The target was lysozyme from Serratia quinivorans. The site lay across its N-terminal segment and a nearby helix, a surface that mixed aromatic and aliphatic side chains with several glutamates.

Target sequence: MKYYLSPEGGEFIQQWEGCKLSSYLDTGDVWTVGYGHTEGVYPGMTISQEDATALLMEDVFPAESAVNQYVSVEINQHQVDALISFVFNVGVSAFKKSTLLKLLNQGDYLRAADELLRWCYDNGTKIQGLANRREAERALFLS

The starting design, a minibinder of 64 residues: MSKELREAKKIYLEAYDKLSDLMEENLGDEEVKRELAKMRYLVQSAFSKFAKEHGAKGFSEVER

A model of the two together, with the target as the first chain:
Amino acid sequence: MKYYLSPEGGEFIQQWEGCKLSSYLDTGDVWTVGYGHTEGVYPGMTISQEDATALLMEDVFPAESAVNQYVSVEINQHQVDALISFVFNVGVSAFKKSTLLKLLNQGDYLRAADELLRWCYDNGTKIQGLANRREAERALFLS
Amino acid sequence: MSKELREAKKIYLEAYDKLSDLMEENLGDEEVKRELAKMRYLVQSAFSKFAKEHGAKGFSEVER
């Protein structure tokens, strides 16, 4: 693969995902630990910070793969990190179908960056935390 | 950027790329995938520590 999440990109995702070292039920009643990790998580499970970070690096792999597979234009490391953060949060399927990806692949970097700002809704309700994250991802993409 | 920093980045990228290829080849084996991901993380962490010790502010500031 040509594009990989940088250490700085990993720290960016950690800032926005938050970390819990003891498992909990998320809003969808899914057992969760670390930076949103769900596979193999059970009640009462605890992990170290090192484990939480390693799980995040594993869990970003599908997002890394999607950026490499579907982006057909040259992108720099800041753009790579911003896109991986976005895909990690919204999912590969949403990324594949996005107007963002279409504009990016046409070489319209500025309009693609602006498309990030649209991804701030949950069930039709604007979520300020998502809006703040999209603004940060756009700023990273353009830096 | 020092010659040492450029050489370290090359080694890091080669290792990271090979580990990523192995992860892609082993997506159906969670234990193997998990161990390969741990190795990727350790390689990245080691490079970050080395780069900081040599005055780099981050990965993207290290010349290819």
């Amino acid at each position: 693969m040509k594009y990989y999440l940088s250490p700085e990109g990993g720290e960016f995702i950690q800032q926005w995902e938050g970390c819990k070292l003891s498992s909990y039920l998320d809003t969808g009643d899914v057992w969760t630990v670390g930076y949103g990790h769900t596979e193999g998580v059970y009640p009462g499970m605890t992990i170290s910070q090192e484990d939480a970070t390693a799980l995040l690096m594993e869990d970003v792999f599908p997002a890394e793969s999607a950026v490499n597979q579907y982006v057909s234009v040259e992108i720099n490391q800041h753009q790579v990190d911003a896109l991986i953060s976005f895909v990690f949060n919204v999912g590969v399927s949403a990324f594949k179908k996005s107007t963002l990806l279409k504009l990016l692949n046409q070489g319209d970097y500025l309009r693609a960056a602006d498309e990030l700002l649209r991804w701030c809704y949950d069930n039709g309700t604007k979520i300020q935390g998502l809006a703040n994250r999209r603004e940060a991802e756009r700023a990273l993409f353009l830096s | 950027m020092s010659k040492e920093l450029r050489e370290a980045k090359k080694i890091y990228l080669e290792a990271y790329d090979k580990l990523s290829d192995l992860m892609e080849e082993n997506l159906g084996d969670e234990e193997v995938k998990r161990e390969l991901a741990k190795m990727r993380y350790l390689v990245q962490s080691a490079f970050s520590k080395f780069a900081k010790e040599h005055g780099a502010k981050g990965f993207s500031e290290v010349e290819r």

All structures and outcomes here were computed rather than measured, with each edit judged by how a prediction of the complex changed.

Initially, the binder's first helix set Y16, D17 and S20 against target Y4, while binder M23, E24 and the loop residue L27 gathered around target F61. The second helix ran along target T53 to E64, and the third placed binder F59 beside target P7. Each mutant was made from the baseline, the best design up to that point.

The S20N mutant was predicted to bind worse than the starting baseline. Serine on the first helix had rested against target Y4, whereas asparagine touched target M1 and F61 instead. Binder R34 and Y41 also lost some packing, suggesting that the larger side chain shifted how the binder sat.

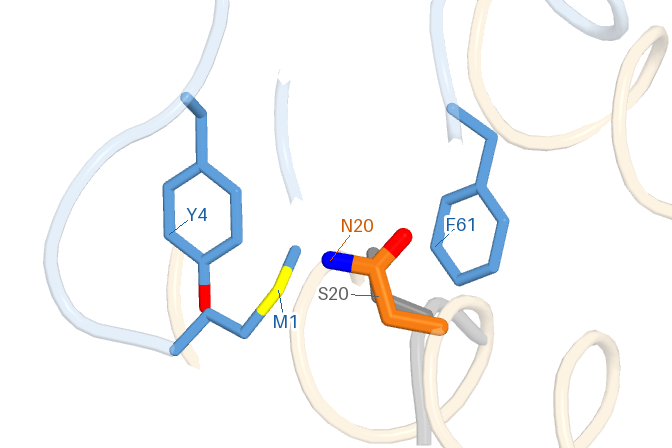
S20N is shown with the old side chain in gray, the new one in orange, and target M1, Y4 and F61 in blue. Dashes in these pictures mark polar contacts in a single prediction; only those that persist from model to model count as bonds in the text.

D17E+S20T+L42R rendered the binder less potent than the baseline in the prediction. Binder D17 had hydrogen-bonded to target Y4 and the M1 backbone, S20 had touched that tyrosine, and L42 on the second helix had grazed target E50. The mutant could not be placed reliably, and no single edit could be blamed.

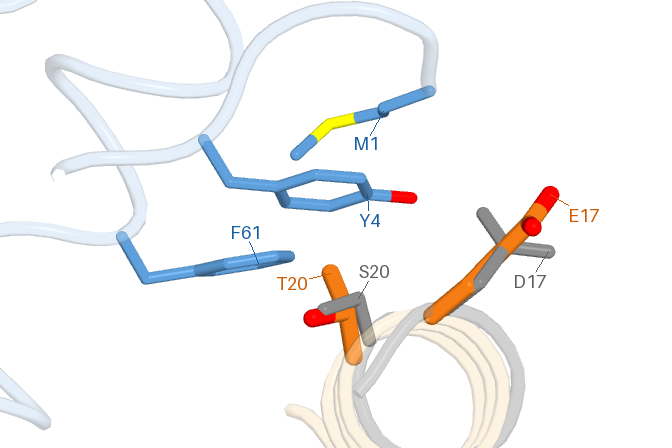
S20T and D17E are shown with target M1, Y4 and F61.

R34T+A37F+S60A amounted to a large downgrade in predicted binding. On the second helix, R34 had formed a salt bridge with target E58, and A37 had lain against the same glutamate. S60, on the third, had only brushed target Q77 and H78. The new complex was too uncertain to show which change mattered.

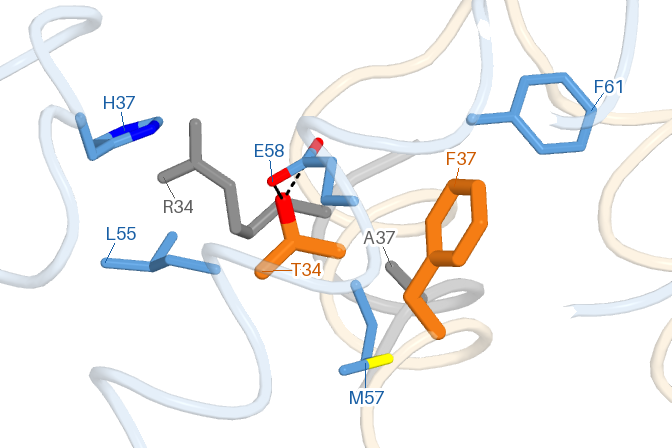
R34T and A37F are shown with target H37, L55, M57, E58 and F61.

When A37F alone went into the binder, predicted affinity fell sharply. Again no dependable arrangement emerged, but this edit was evidently enough to cause a large loss. Alanine's methyl group had sat against target E58, probably in a space too tight for a phenyl ring.

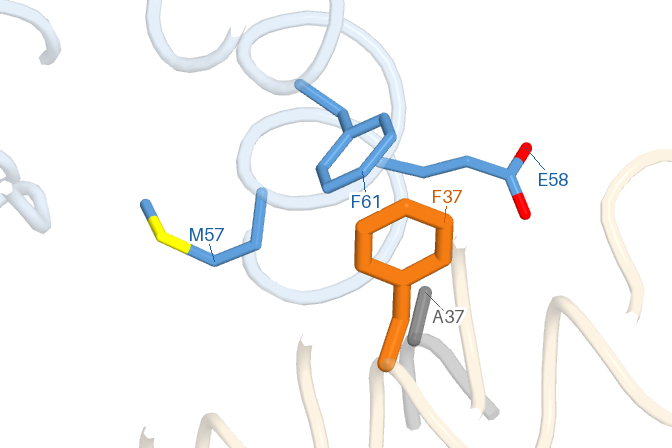
A37F is shown with target M57, E58 and F61.

For the E63D mutant, modelled binding was about the same, and the baseline stayed. Neither side chain at this third-helix position made lasting contact with the target, so shortening it while keeping its charge apparently mattered little.

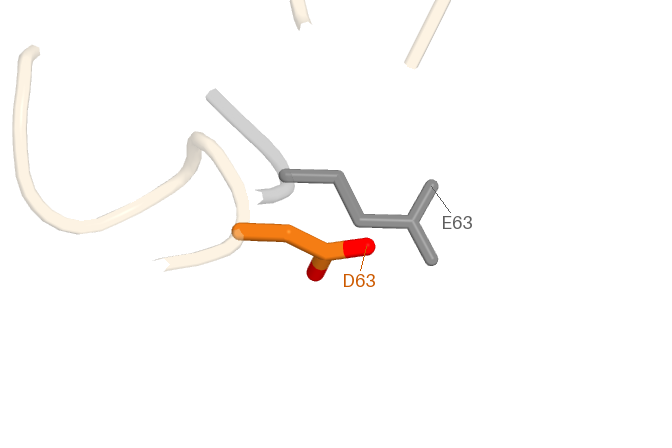
E63D is shown with no target residue near enough to draw.

D17H+K57L+F59I was predicted to leave the binder less potent. Besides replacing the hydrogen-bonding D17, it removed a loop lysine that skimmed target E8 and an aromatic ring that lay against target S6, P7 and Q77. Any of these could have contributed, and there was no trustworthy structure to separate them.

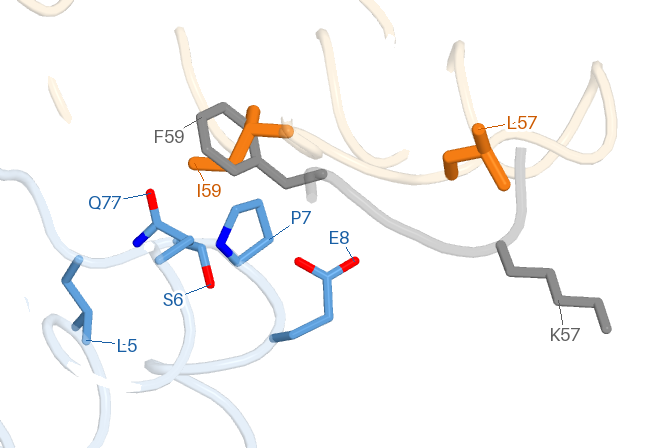
F59I and K57L are shown with target L5, S6, P7, E8 and Q77.

M23I came out as a downgrade to computed binding. Methionine on the first helix had leaned on target F61. Its flexible chain may have fitted the ring better than isoleucine, which branches close to the backbone, although the mutant's placement was too doubtful to confirm this.

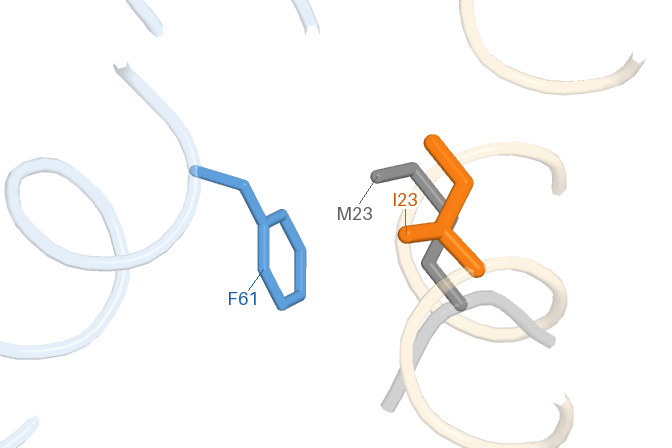
M23I is shown with target F61.

With D17V in the binder, expected affinity fell. Valine still touched target Y4 but could not make aspartate's hydrogen bonds to that residue and the target M1 backbone. Binder Y16 gained a hydrogen bond to target E64, which apparently did not make up for them.

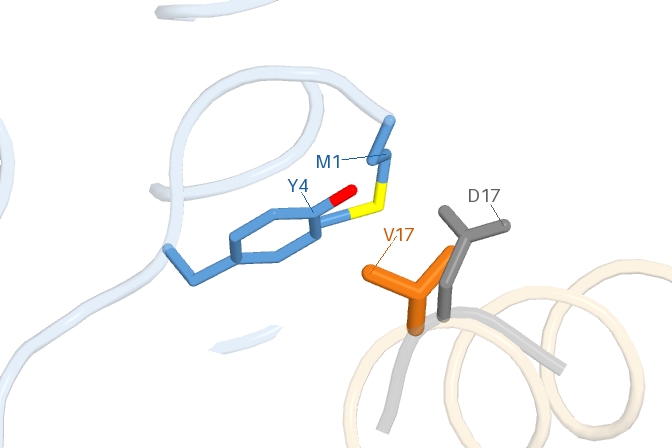
D17V is shown with target M1 and Y4.

The R34T+L42R+S60A mutant was predicted to bind far better and became the baseline. At binder position 34, threonine replaced arginine's salt bridge to target E58 with a hydrogen bond, and the neighbouring K33 took up a salt bridge to that glutamate. Binder R42 had no stable partner on the target. Binder A60 and E63 now met target Q77, which F59 no longer touched.

The rearrangement around target E58 offered a plausible explanation, since a short hydroxyl group and a lysine can share one carboxylate, but none of the edits was tested alone. R34T and S60A had also been in the earlier mutant containing A37F, a reminder that one damaging edit can obscure the value of its companions.

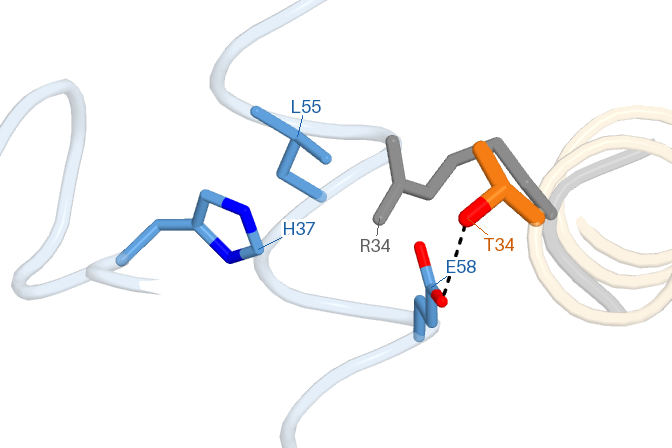
R34T is shown with target H37, L55 and E58.

S48A made the binder less potent in the prediction than this new baseline. Both serine and alanine on the second helix only grazed target P7, so the local contacts did not explain the loss. The salt bridge from binder K33 to target E58 disappeared, possibly an indirect effect.

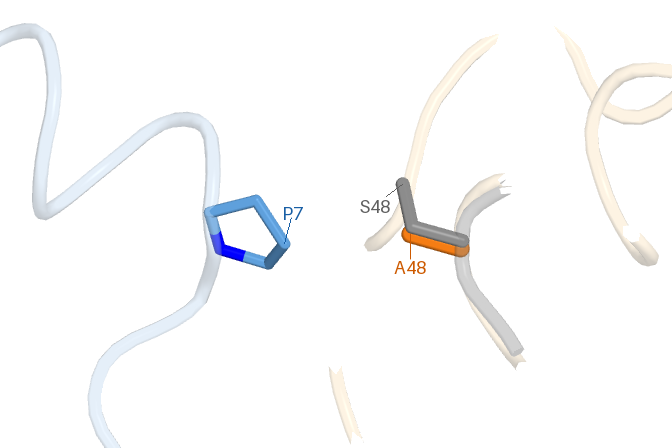
S48A is shown with target P7.

V62F was an upgrade to predicted binding and was carried forward. Neither valine nor phenylalanine at this third-helix position held a steady contact with the target. Nearby, binder E63 gained contact with target N76 while binder A60 left target Q77, so the ring may have acted by changing how the helix settled.

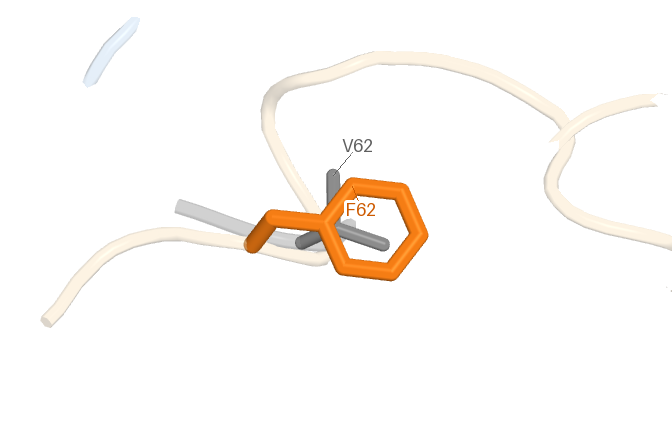
V62F is shown with no target residue close enough to draw.

When E24Q+Y41M+Q44M went in, computed affinity dropped steeply. Binder Q24 still touched target F61, and binder M41 kept tyrosine's contacts with target T53, A54 and M57. At position 44 on the second helix, methionine lay against target S6, P7 and M57 but lost glutamine's hydrogen bond to the target L5 backbone. That bond was a likely cost, though the missing aromatic ring or negative charge could also have mattered.

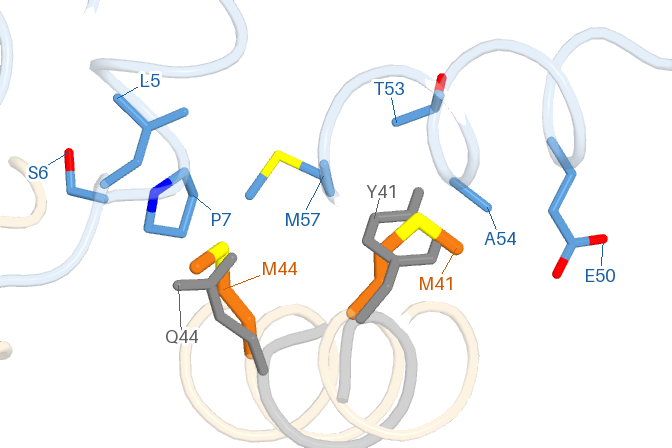
Y41M and Q44M are shown with target L5, S6, P7, E50, T53, A54 and M57.

For the A56V mutant, the modelled interface bound better, and the edit joined the baseline. This position lay in the loop before the third helix and had no persistent target contact before or after. Binder A60 now reached target H78. Valine may have steadied the loop and so adjusted the helix, but the contacts did not establish that.

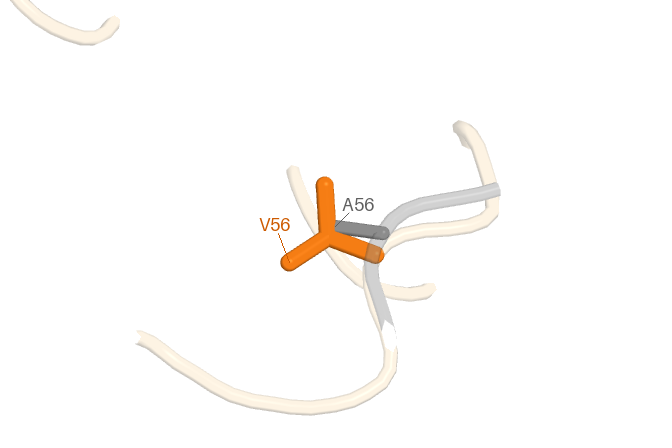
A56V is shown with no target residue within drawing range.

A37F, tried on this updated baseline, rendered the binder far less potent in the prediction. The ring touched target M57, E58 and F61, and binder R42 gained a salt bridge to target E50. However, target E58 lost its salt bridge with binder K33 and its packing with binder T34, and binder R40 lost its hydrogen bond to the target M57 backbone. The ring seemed to wedge the helices apart, consistent with its earlier result.

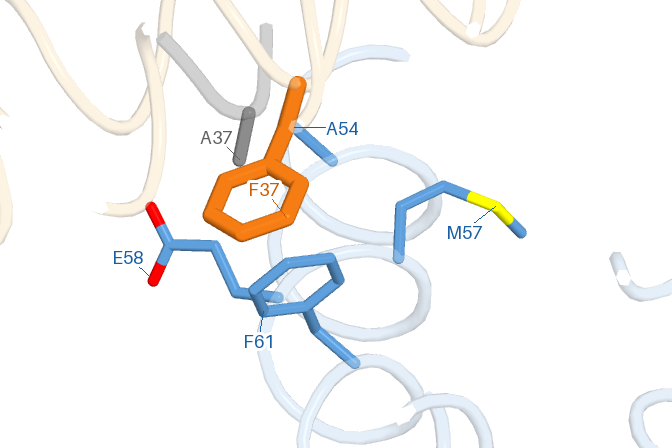
A37F is shown with target A54, M57, E58 and F61.

S20T registered as a downgrade to expected binding. Threonine kept serine's contact with target Y4 and added target M1 and F61, the residues that asparagine had also reached. Both larger side chains fared worse, which suggested that the extra contacts reflected crowding.

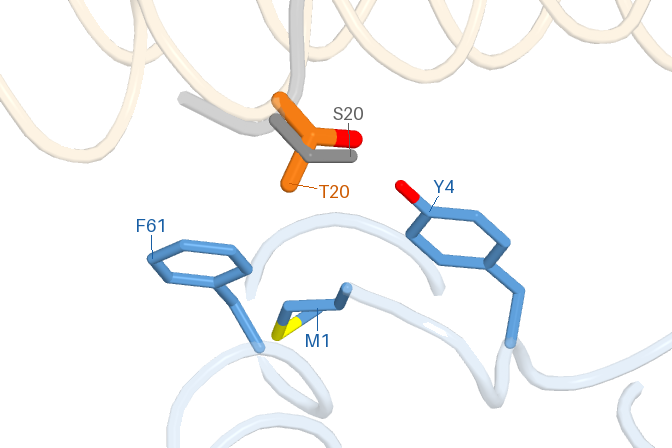
S20T is shown with target M1, Y4 and F61.

With E30S in the binder, predicted affinity roughly held, and the edit was not kept. Glutamate on the second helix had sat near the like charges of target E39 and E58. Serine hydrogen-bonded to target E39, and binder K33 gained a salt bridge to it too. These changes looked favorable, and the contacts did not explain the absence of a gain.

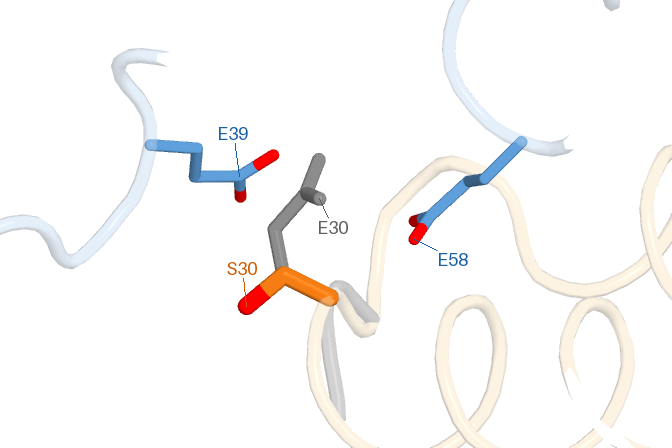
E30S is shown with target E39 and E58.

The best design overall carried R34T+L42R+A56V+S60A+V62F. It had a confidently modelled interface and was predicted to bind far better than the start.

Final sequence: MSKELREAKKIYLEAYDKLSDLMEENLGDEEVKTELAKMRYRVQSAFSKFAKEHGVKGFAEFER

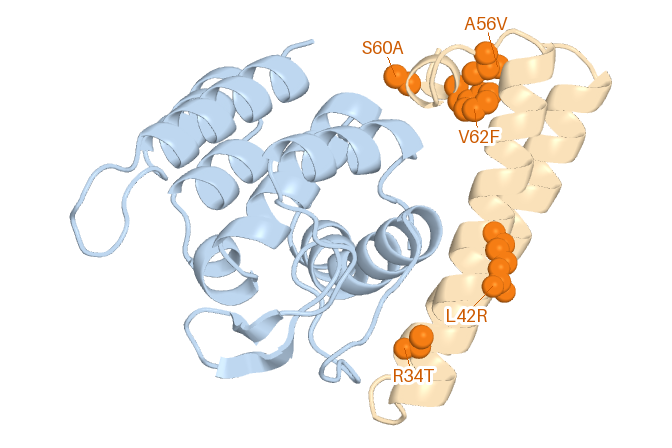
The whole final complex is shown with the target in pale blue, the binder in pale orange, and side chains that differ from the start as orange spheres.

Taken together, the predictions favored a binder whose first helix covered target Y4 and F61. They preferred a hydrogen-bonding aspartate at binder position 17, a small serine at 20 and a flexible methionine at 23. On the second helix, they favored keeping A37 small and S48 unchanged, with K33 and T34 sharing target E58. Binder R40 supplied a salt bridge to target E64, Y41 an aromatic surface against target T53, A54 and M57, and Q44 a hydrogen bond to the target L5 backbone, while F59 on the third helix covered target S6 and P7. The individual worth of those side chains was not isolated.

The predictions also favored larger hydrophobic residues at binder positions 56 and 62, outside direct contact with the target. Within the interface, they argued against bulk at binder position 20 and especially 37, and against trading hydrogen-bonding side chains for hydrophobic ones, even when the replacement touched more of the target.